Designing a nanobody against a Hint domain-containing protein

The target is a Hedgehog/Intein (Hint) domain-containing protein from Alphaproteobacteria, possibly a single domain of it: MKRSSRASMRHLGVLRGDGTLRCHDVVLGSARYEIDGYCTRPGEVIGSGEICMAPAELATAVGRRDLELTTEDGRVLALRFSGSRFDSRASTAHADILAGLPAEDEWRR

The starting nanobody, numbered sequentially rather than by an antibody scheme, is: EVQLVESGGGLVQPGGSLRLSCAASGRTENVYAMGWYRQAPGKGRELVAGILTYLDLTGYADSVKGRFTISRDNAKNTLYLQMNSLRPEDTAVYYCAFGRSSSLFGGPERWDYWGQGTLVTVSS

Here is the predicted structure of the unmutated complex.
């Protein structure tokens, strides 16, 4: 039984900067982000990374649905915080990106 | 705190195979990346393979793609590296690492927990 090299993902790059996190039209706070992009197969991009916010603001955001981060350059990323437990005093949380990432060929030229 | 213990290293001929294991103990609920690094004599540590734990996706260094397979057994809290078609340039100390960041390719400083290493020597 052979296994193809297709199973391997490729790192595309990193989105990093300062942005704004909101739920629908309600601004939850300013957010510093660092999000890695990966290609899992042609045309399929996923993203995962960390969001840093004031602890009180992050505490109101964790567990919410319909979160959107507007990046420094105006890109809108739909995201969801992940991980098993949230420390309410933490300023950083892990997020998976649900939509809005650059296409595979748009990360770096 | 997480503790990592590697095993399975040894001496093998070119073209041979080895399977490395990394037994983890402690709290792993905020571990978002698991991986294998290696350090050859006179070189820095380099990522060999990694897993994004919640996405369950794997990534490999170009030099090992198609020859090495990373896997895990969550019930045993163990990470594996199957190394096939080994070459002399694969000779290195292999390290297991776990990270609280999902940045697999961000370098060794992005990883939070390390094992002590297991030596793999590929020599005729």
């Amino acid at each position: 039984m052979k296994r193809s090299s297709r199973a391997s993902m490729r790192h595309l790059g990193v989105l990093r900067g300062d942005g704004t996190l909101r739920c629908h039209d309600v601004v939850l706070g300013s957010a510093r982000y660092e999000i890695d992009g990966y290609c899992t197969r042609p045309g399929e991009v996923i993203g995962s990374g960390e969001i840093c916010m004031a602890p009180a603001e992050l505490a109101t955001a964790v567990g919410r649905r319909d979160l959107e981060l507007t990046t420094e350059d105006g890109r809108v990323l739909a995201l969801r915080f992940s991980g098993s437990r949230f420390d309410s005093r933490a300023s950083t949380a892990h997020a998976d990106i649900l939509a809005g990432l650059p296409a595979e060929d748009e990360w770096r030229r | 705190e997480v503790q990592l213990v590697e095993s399975g290293g040894g001496l093998v001929q070119p073209g041979g195979s080895l399977r490395l294991s990394c037994a983890a103990s402690g709290r792993t609920e905020n571990v978002y990346a698991m991986g294998w690094y290696r350090q050859a004599p006179g070189k820095g540590r380099e990522l060999v393979a990694g897993i994004l734990t919640y996405l369950d996706l794997t990534g490999y260094a170009d030099s090992v793609k198609g020859r090495f397979t990373i896997s895990r057994d969550n019930a045993k809290n163990t990470l594996y590296l199957q190394m096939n078609s080994l070459r002399p340039e694969d000779t290195a100390v292999y390290y297991c690492a776990f990270g609280r960041s999902s940045s697999l390719f961000g370098g060794p400083e992005r990883w939070d927990y390390w094992g002590q290493g297991t030596l793999v020597t590929v020599s005729s």

All structures and binding effects described here are computed, and none has been measured.

The first trial makes the replacement L57R in the binder's CDR2, and the result is a large predicted loss. L57 lies against target residues M9, T40 and I46, whereas the arginine variant cannot be placed on the target with confidence. A long, charged side chain probably suits this mostly nonpolar patch poorly. The starting design remains the running best.

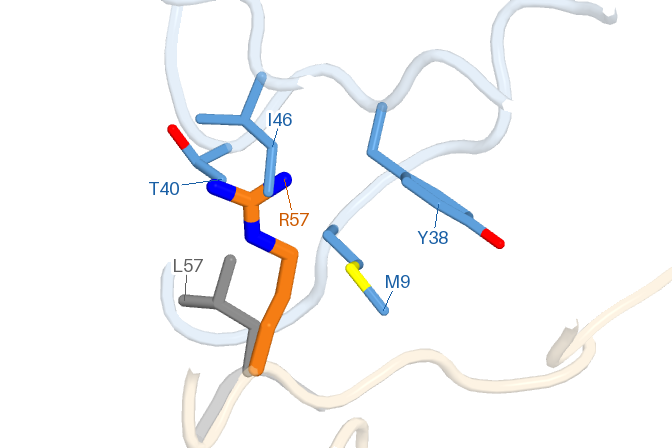
L57R overlaid on the earlier pose near target M9, Y38, T40 and I46, with the old side chain gray, the new one orange and the target's residues blue. The close-ups each come from a single predicted structure, whose polar contacts are dashed; some don't hold up in repeat predictions, and the text doesn't count them.

With F105L in CDR3, predicted binding is weaker. The phenylalanine rests on the rings of target H11 and Y38, and with leucine there is no reliable model of the complex. Leucine is also hydrophobic, so the loss suggests that the size or flat face of the aromatic ring matters. F105 is retained.

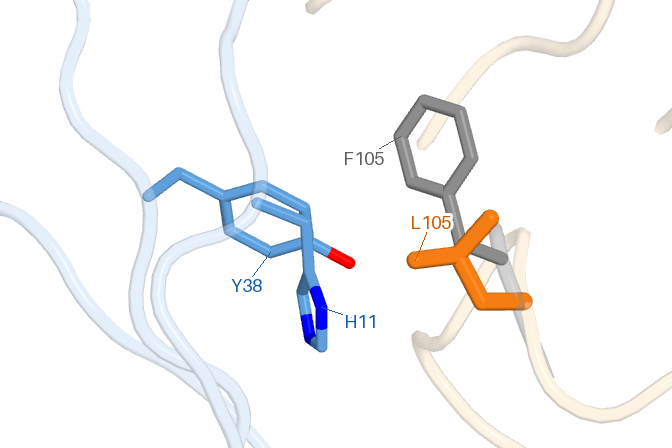
F105L beside target H11 and Y38.

The next trial, L55R+T58A in CDR2, is predicted to bind much more tightly. L55 only grazes the target's I46, S48 and D96, but R55 packs against I46 and forms a salt bridge with D96. Arginine can do both because it has a hydrocarbon stem and a charged tip. A58 gives up the threonine's hydrogen bond to the backbone of target A7 but keeps the backbone-to-backbone bond with target M9.

Elsewhere, binder S102 gains packing on target H94, binder Y32 leaves target G83, and binder L57 leaves target T40 and I46. The salt bridge is a plausible source of the gain, although the two replacements are not tested separately. Both are carried forward in the new running best.

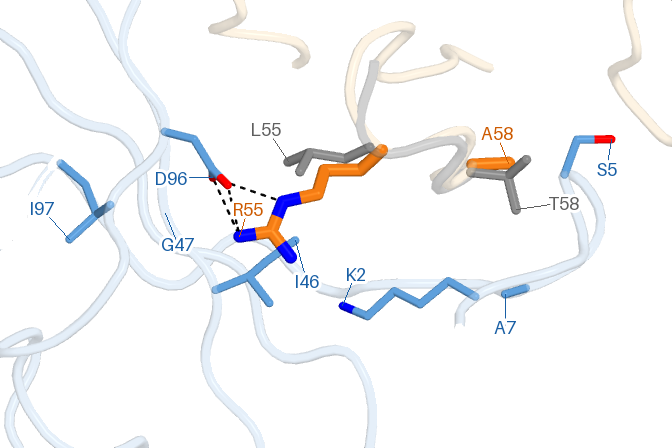
L55R+T58A with target A7, I46 and D96.

E29S+R55F, in CDR1 and CDR2, brings a large predicted loss. E29 forms a salt bridge with target R85, while serine makes no lasting contact. F55 lies against target I46 and G47 but cannot pair with the charge of D96. A new hydrogen bond from binder Y54 to target R80 does not compensate. With two salt bridges removed at once, the cost of each is unknown.

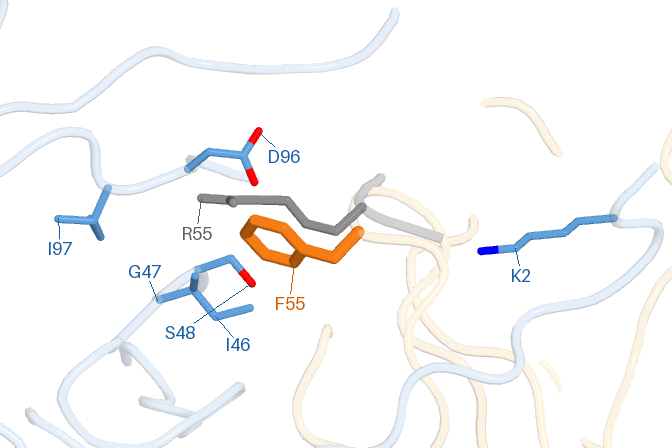
R55F near target I46, G47 and D96.

R55I+F105P is far inferior to the running best by the score, and the model finds no convincing pose. Isoleucine cannot reproduce the salt bridge to target D96. Proline removes the ring that covers target H11 and Y38, and it also constrains the CDR3 backbone. Either replacement could be responsible.

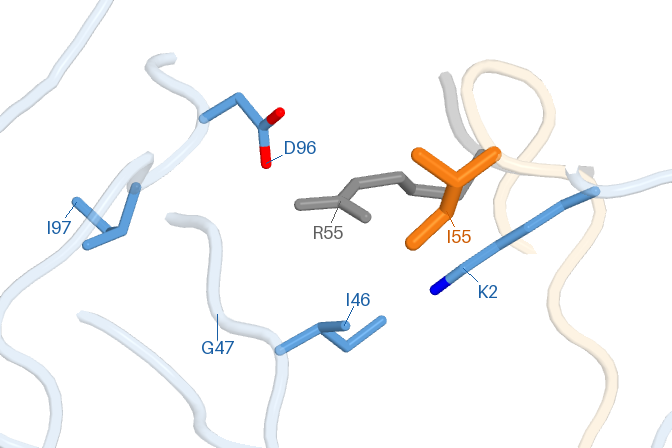
R55I overlaid on the earlier pose near target I46, G47 and D96.

L57V leaves predicted binding about the same. In the running best, L57 packs only on target M9, and valine preserves that contact, while binder L104 picks up packing on target Y38. A smaller aliphatic side chain appears to be enough here. As it offers no clear advantage, leucine stays.

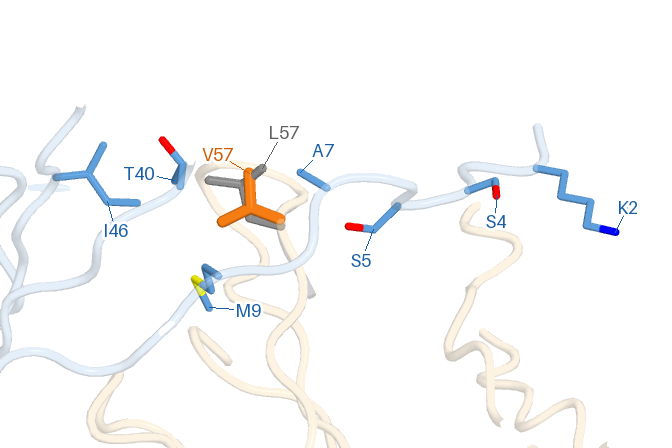
L57V with target A7, M9, T40 and I46.

For S102Y in CDR3, predicted binding is much weaker. The serine is closely engaged: its backbone hydrogen-bonds to target Y38 and E50, its hydroxyl bonds to target S48 and H94, and it also packs on H94. The tyrosine variant has no dependable pose. Tyrosine carries a hydroxyl too, but at the far end of a bulky ring that probably cannot fit the space serine occupies.

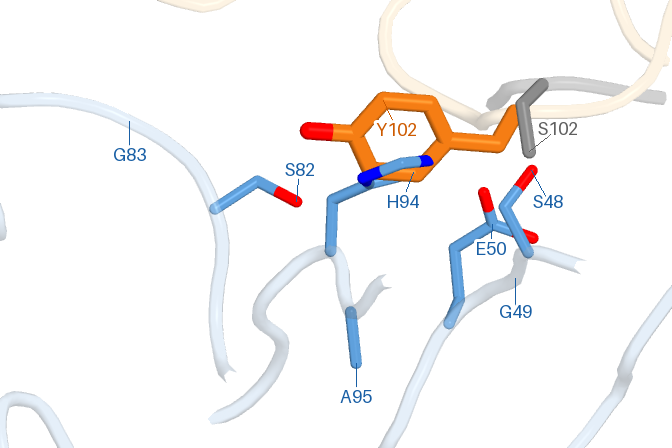
S102Y overlaid on the earlier pose near target S48, E50 and H94.

The pair Y32D+F105L is predicted to bind far more weakly. Y32, in CDR1, rests against target S82 and H94, so the trial removes an aromatic contact from each of two loops, and the binder's position becomes uncertain. F105L is already unfavorable alone. Aspartate may add to the damage by offering little packing surface, though the earlier F105L trial used a different background.

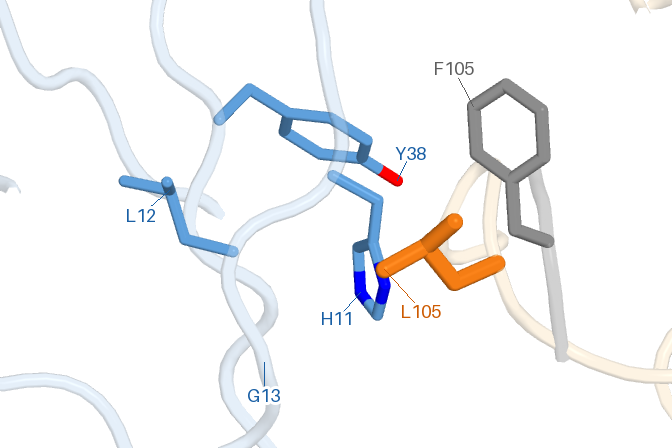
F105L overlaid on the earlier pose near target H11 and Y38.

A large predicted loss follows A58T+S102G. The variant yields no trustworthy complex, so the fate of the backbone bond between binder position 58 and target M9 cannot be read. Threonine merely restores the starting residue, which makes the same bond, and suspicion therefore falls more on glycine. It lacks the hydroxyl that reaches target S48 and H94, and it may loosen the loop. Together with S102Y, this suggests that position 102 needs a side chain both small and polar.

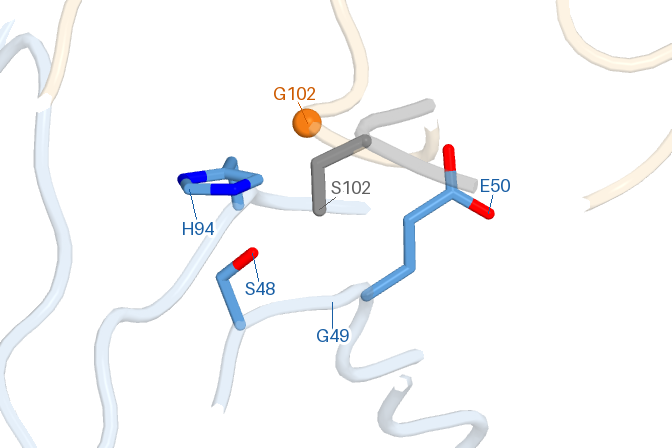
S102G among target S48, G49, E50 and H94.

Y32Q+A58P is much inferior by the score, with no well-defined binding arrangement. Glutamine takes away the ring that lies on target S82 and H94. Proline has no backbone amide hydrogen and restricts the chain's shape, so it could disrupt the pairing with the backbone of target M9. The trial does not separate these effects.

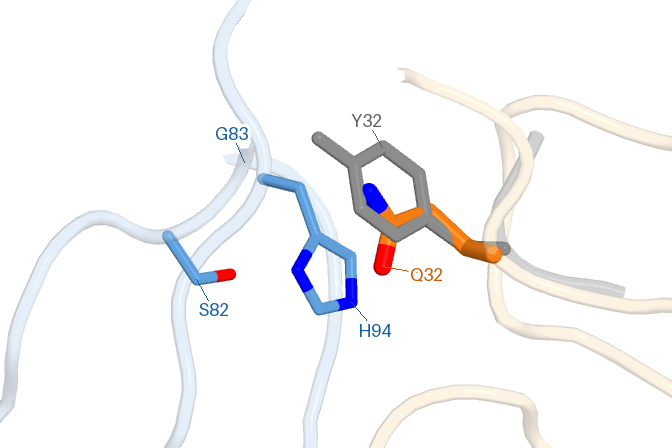
Y32Q beside target S82, G83 and H94.

Two CDR1 replacements, N30L+Y32D, make predicted binding much weaker. N30 only brushes target R85, whereas Y32 packs against target S82 and H94, and the variant cannot be positioned reliably. Losing the tyrosine seems the likelier cause, although leucine at position 30 could also alter the loop.

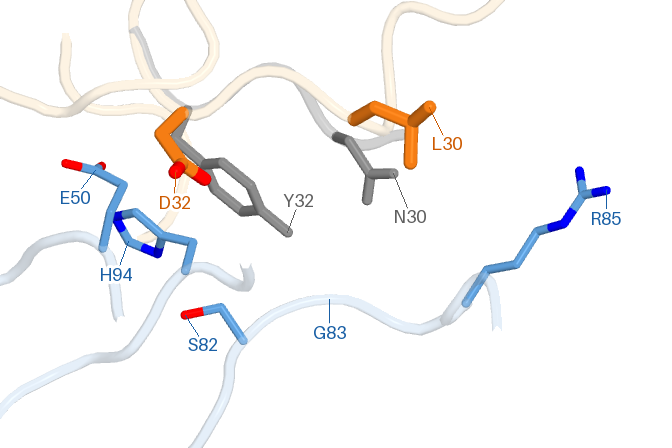
N30L+Y32D overlaid on the earlier pose near target S82, R85 and H94.

S101K, in CDR3, produces a large predicted loss. Serine hydrogen-bonds to target E50. Lysine might seem a natural partner for that glutamate, yet in the model it only packs against it and forms no salt bridge. Binder R110 also loses its own salt bridge to E50, and binder Y32 loses contact with target S82. A new hydrogen bond from binder R55 to the backbone of target I97 does not offset these changes. The longer side chain apparently disturbs an existing polar network, so an opposite charge nearby is no guarantee of a useful ion pair.

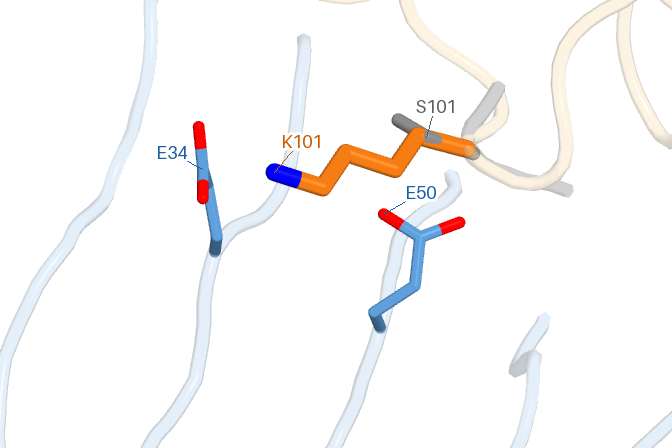
S101K with target E34 and E50.

The variant L57K+S101T is predicted to bind much more weakly, and its placement on the target is unresolved. Lysine puts a charge where leucine meets target M9, recalling L57R. Threonine keeps a hydroxyl that could in principle reach target E50, but adds a methyl group that may crowd the site. Since the replacements come together, threonine cannot be judged alone.

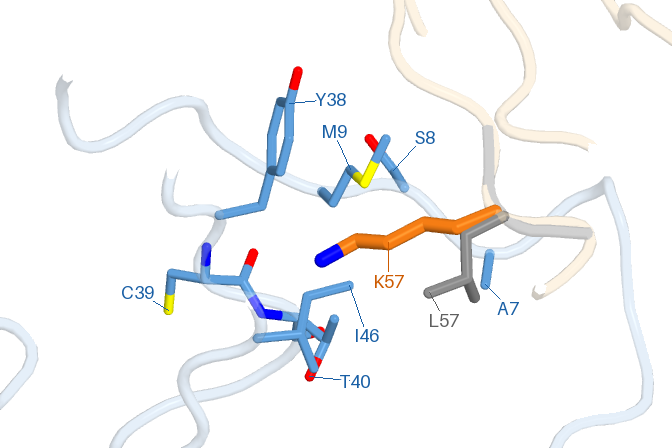
L57K overlaid on the earlier pose near target M9, T40 and I46.

With F105I, the predicted loss is large. The phenylalanine's packing on target H11 and Y38 gives way to a model with no credible pose. Neither isoleucine nor leucine substitutes for the ring, which strengthens the inference that this site needs a broad aromatic surface as well as hydrophobicity.

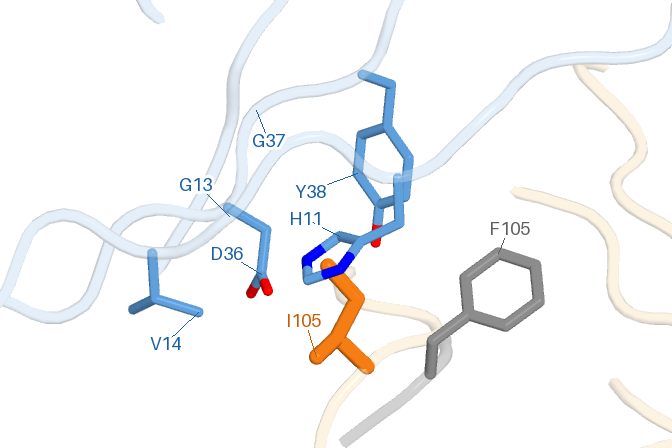
F105I overlaid on the earlier pose near target H11, D36 and Y38.

Y32V+L57T falls far below the running best by the score, and no firm pose emerges. Valine is probably too short to cover target S82 and H94 as tyrosine does. Threonine resembles the valine tolerated at position 57, but brings a polar hydroxyl toward target M9. Both changes could contribute.

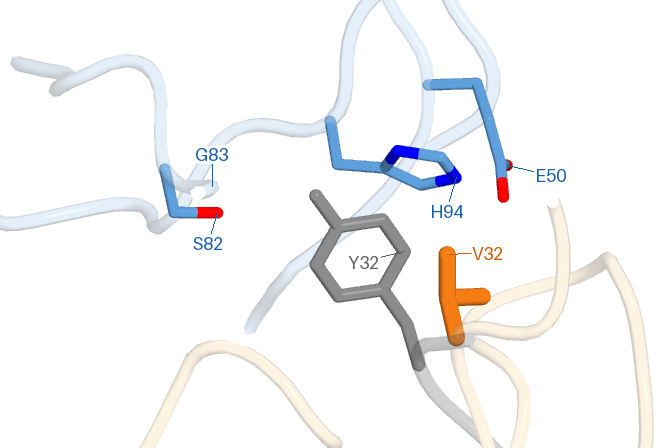
Y32V near target E50, S82, G83 and H94.

Predicted binding is also much weaker for Y32F+L57Y, which the model cannot dock with any certainty. Phenylalanine retains the ring used against target S82 and H94 and drops only the hydroxyl, while tyrosine adds considerable bulk beside target M9. Crowding at position 57 is a reasonable explanation, but a role for the Y32 hydroxyl cannot be excluded.

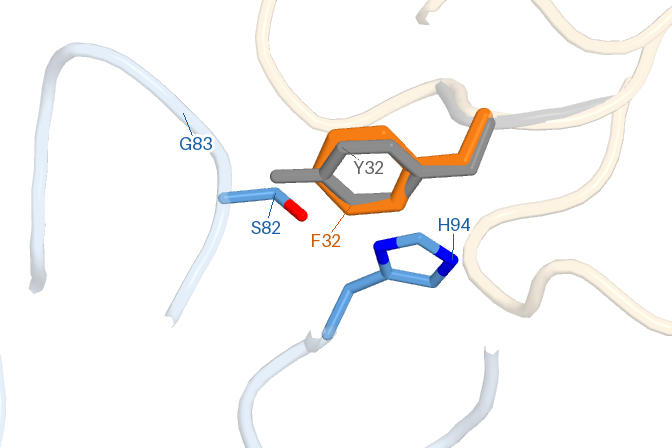
Y32F overlaid on the earlier pose near target S82, G83 and H94.

The CDR2 replacement Y54R gives a predicted gain. In the running best, Y54 simply packs against target D96. Arginine keeps that packing, extends it to target S82 and adds a salt bridge to D96. Unlike the lysine at position 101, this positive side chain does pair with the nearby carboxylate, which probably explains the improvement. Y54R joins L55R+T58A in the running best.

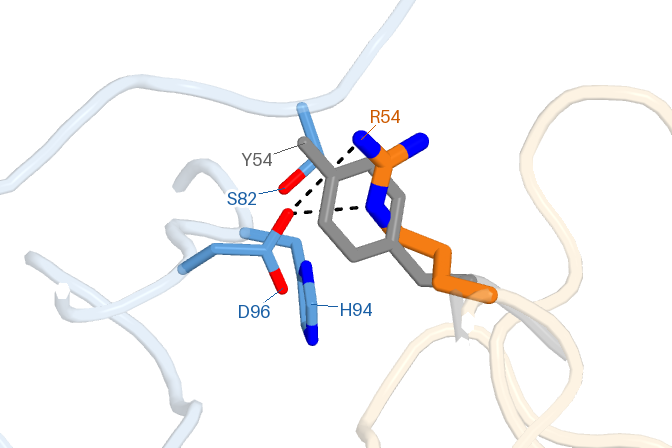
Y54R with target S82, H94 and D96.

L57V+R100Y makes no appreciable difference to predicted binding. Valine again lies against target M9 and here also touches target A7. In CDR3, position 100 makes only glancing contact with target E50 and H94, whether it holds arginine or tyrosine, which may be why it tolerates so different a side chain. Neither replacement is kept.

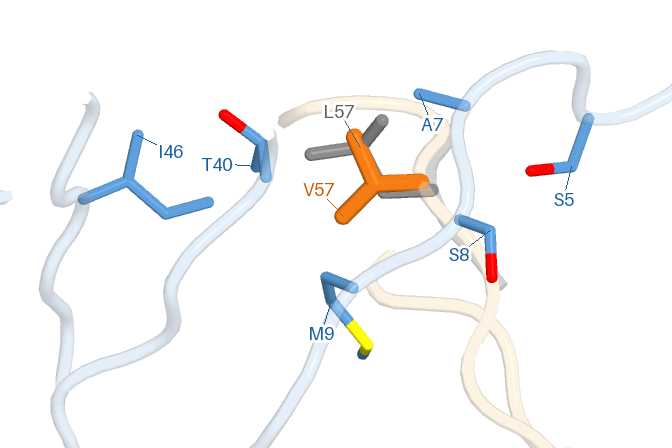
L57V beside target A7, S8 and M9.

R54D reverses the charge at position 54 and is predicted to bind far more weakly. Aspartate makes a hydrogen bond to target S82, but the arginine's packing and salt bridge are gone, and a negative charge now sits close to target D96. The order at this position, arginine above tyrosine and aspartate well below arginine, is consistent with charge complementarity to D96.

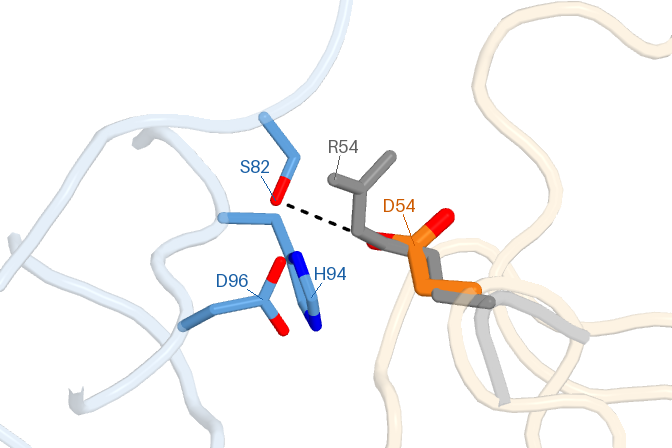
R54D with target S82, H94 and D96.

The best design overall carries Y54R+L55R+T58A. It has a confidently modelled interface and is predicted to bind much more tightly than the starting nanobody. Its sequence is: EVQLVESGGGLVQPGGSLRLSCAASGRTENVYAMGWYRQAPGKGRELVAGILTRRDLAGYADSVKGRFTISRDNAKNTLYLQMNSLRPEDTAVYYCAFGRSSSLFGGPERWDYWGQGTLVTVSS

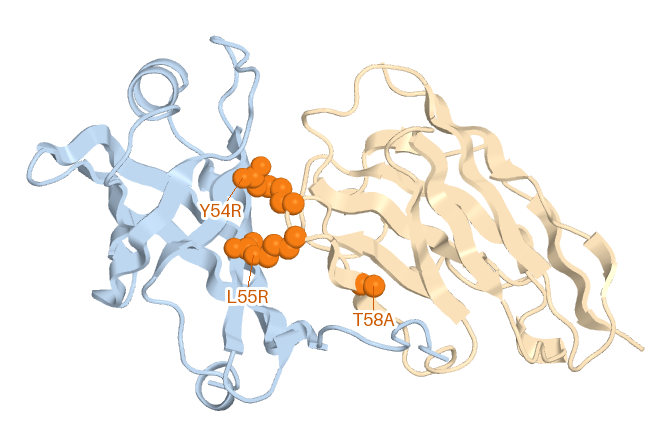
The final complex, with the target pale blue, the binder pale orange and the side chains that differ from the start as orange spheres.

Against this target, the predictions favor positive charge in CDR2 near target D96. In the final model binder R54 makes that salt bridge, while R55 packs on target I46. They also favor a moderate-sized aliphatic residue, leucine or valine, at binder position 57 against target M9. Position 58 should keep its backbone bond to M9, as alanine does.

In CDR3, the predictions favor serines at 101 and 102, which bond to target Y38, S48, E50 and H94, and phenylalanine at 105 against target H11 and Y38. Binder S103 bonds to target D36, and binder R110 pairs with target E34 and E50, although neither is varied here. In CDR1, tyrosine at 32 against target S82 and H94 appears worth keeping, with the caution that it is only ever replaced alongside another residue. The changes to avoid are negative charge at 54, long charged side chains at 57, bulky ones at 101 or 102, and loss of the aromatic ring at 105.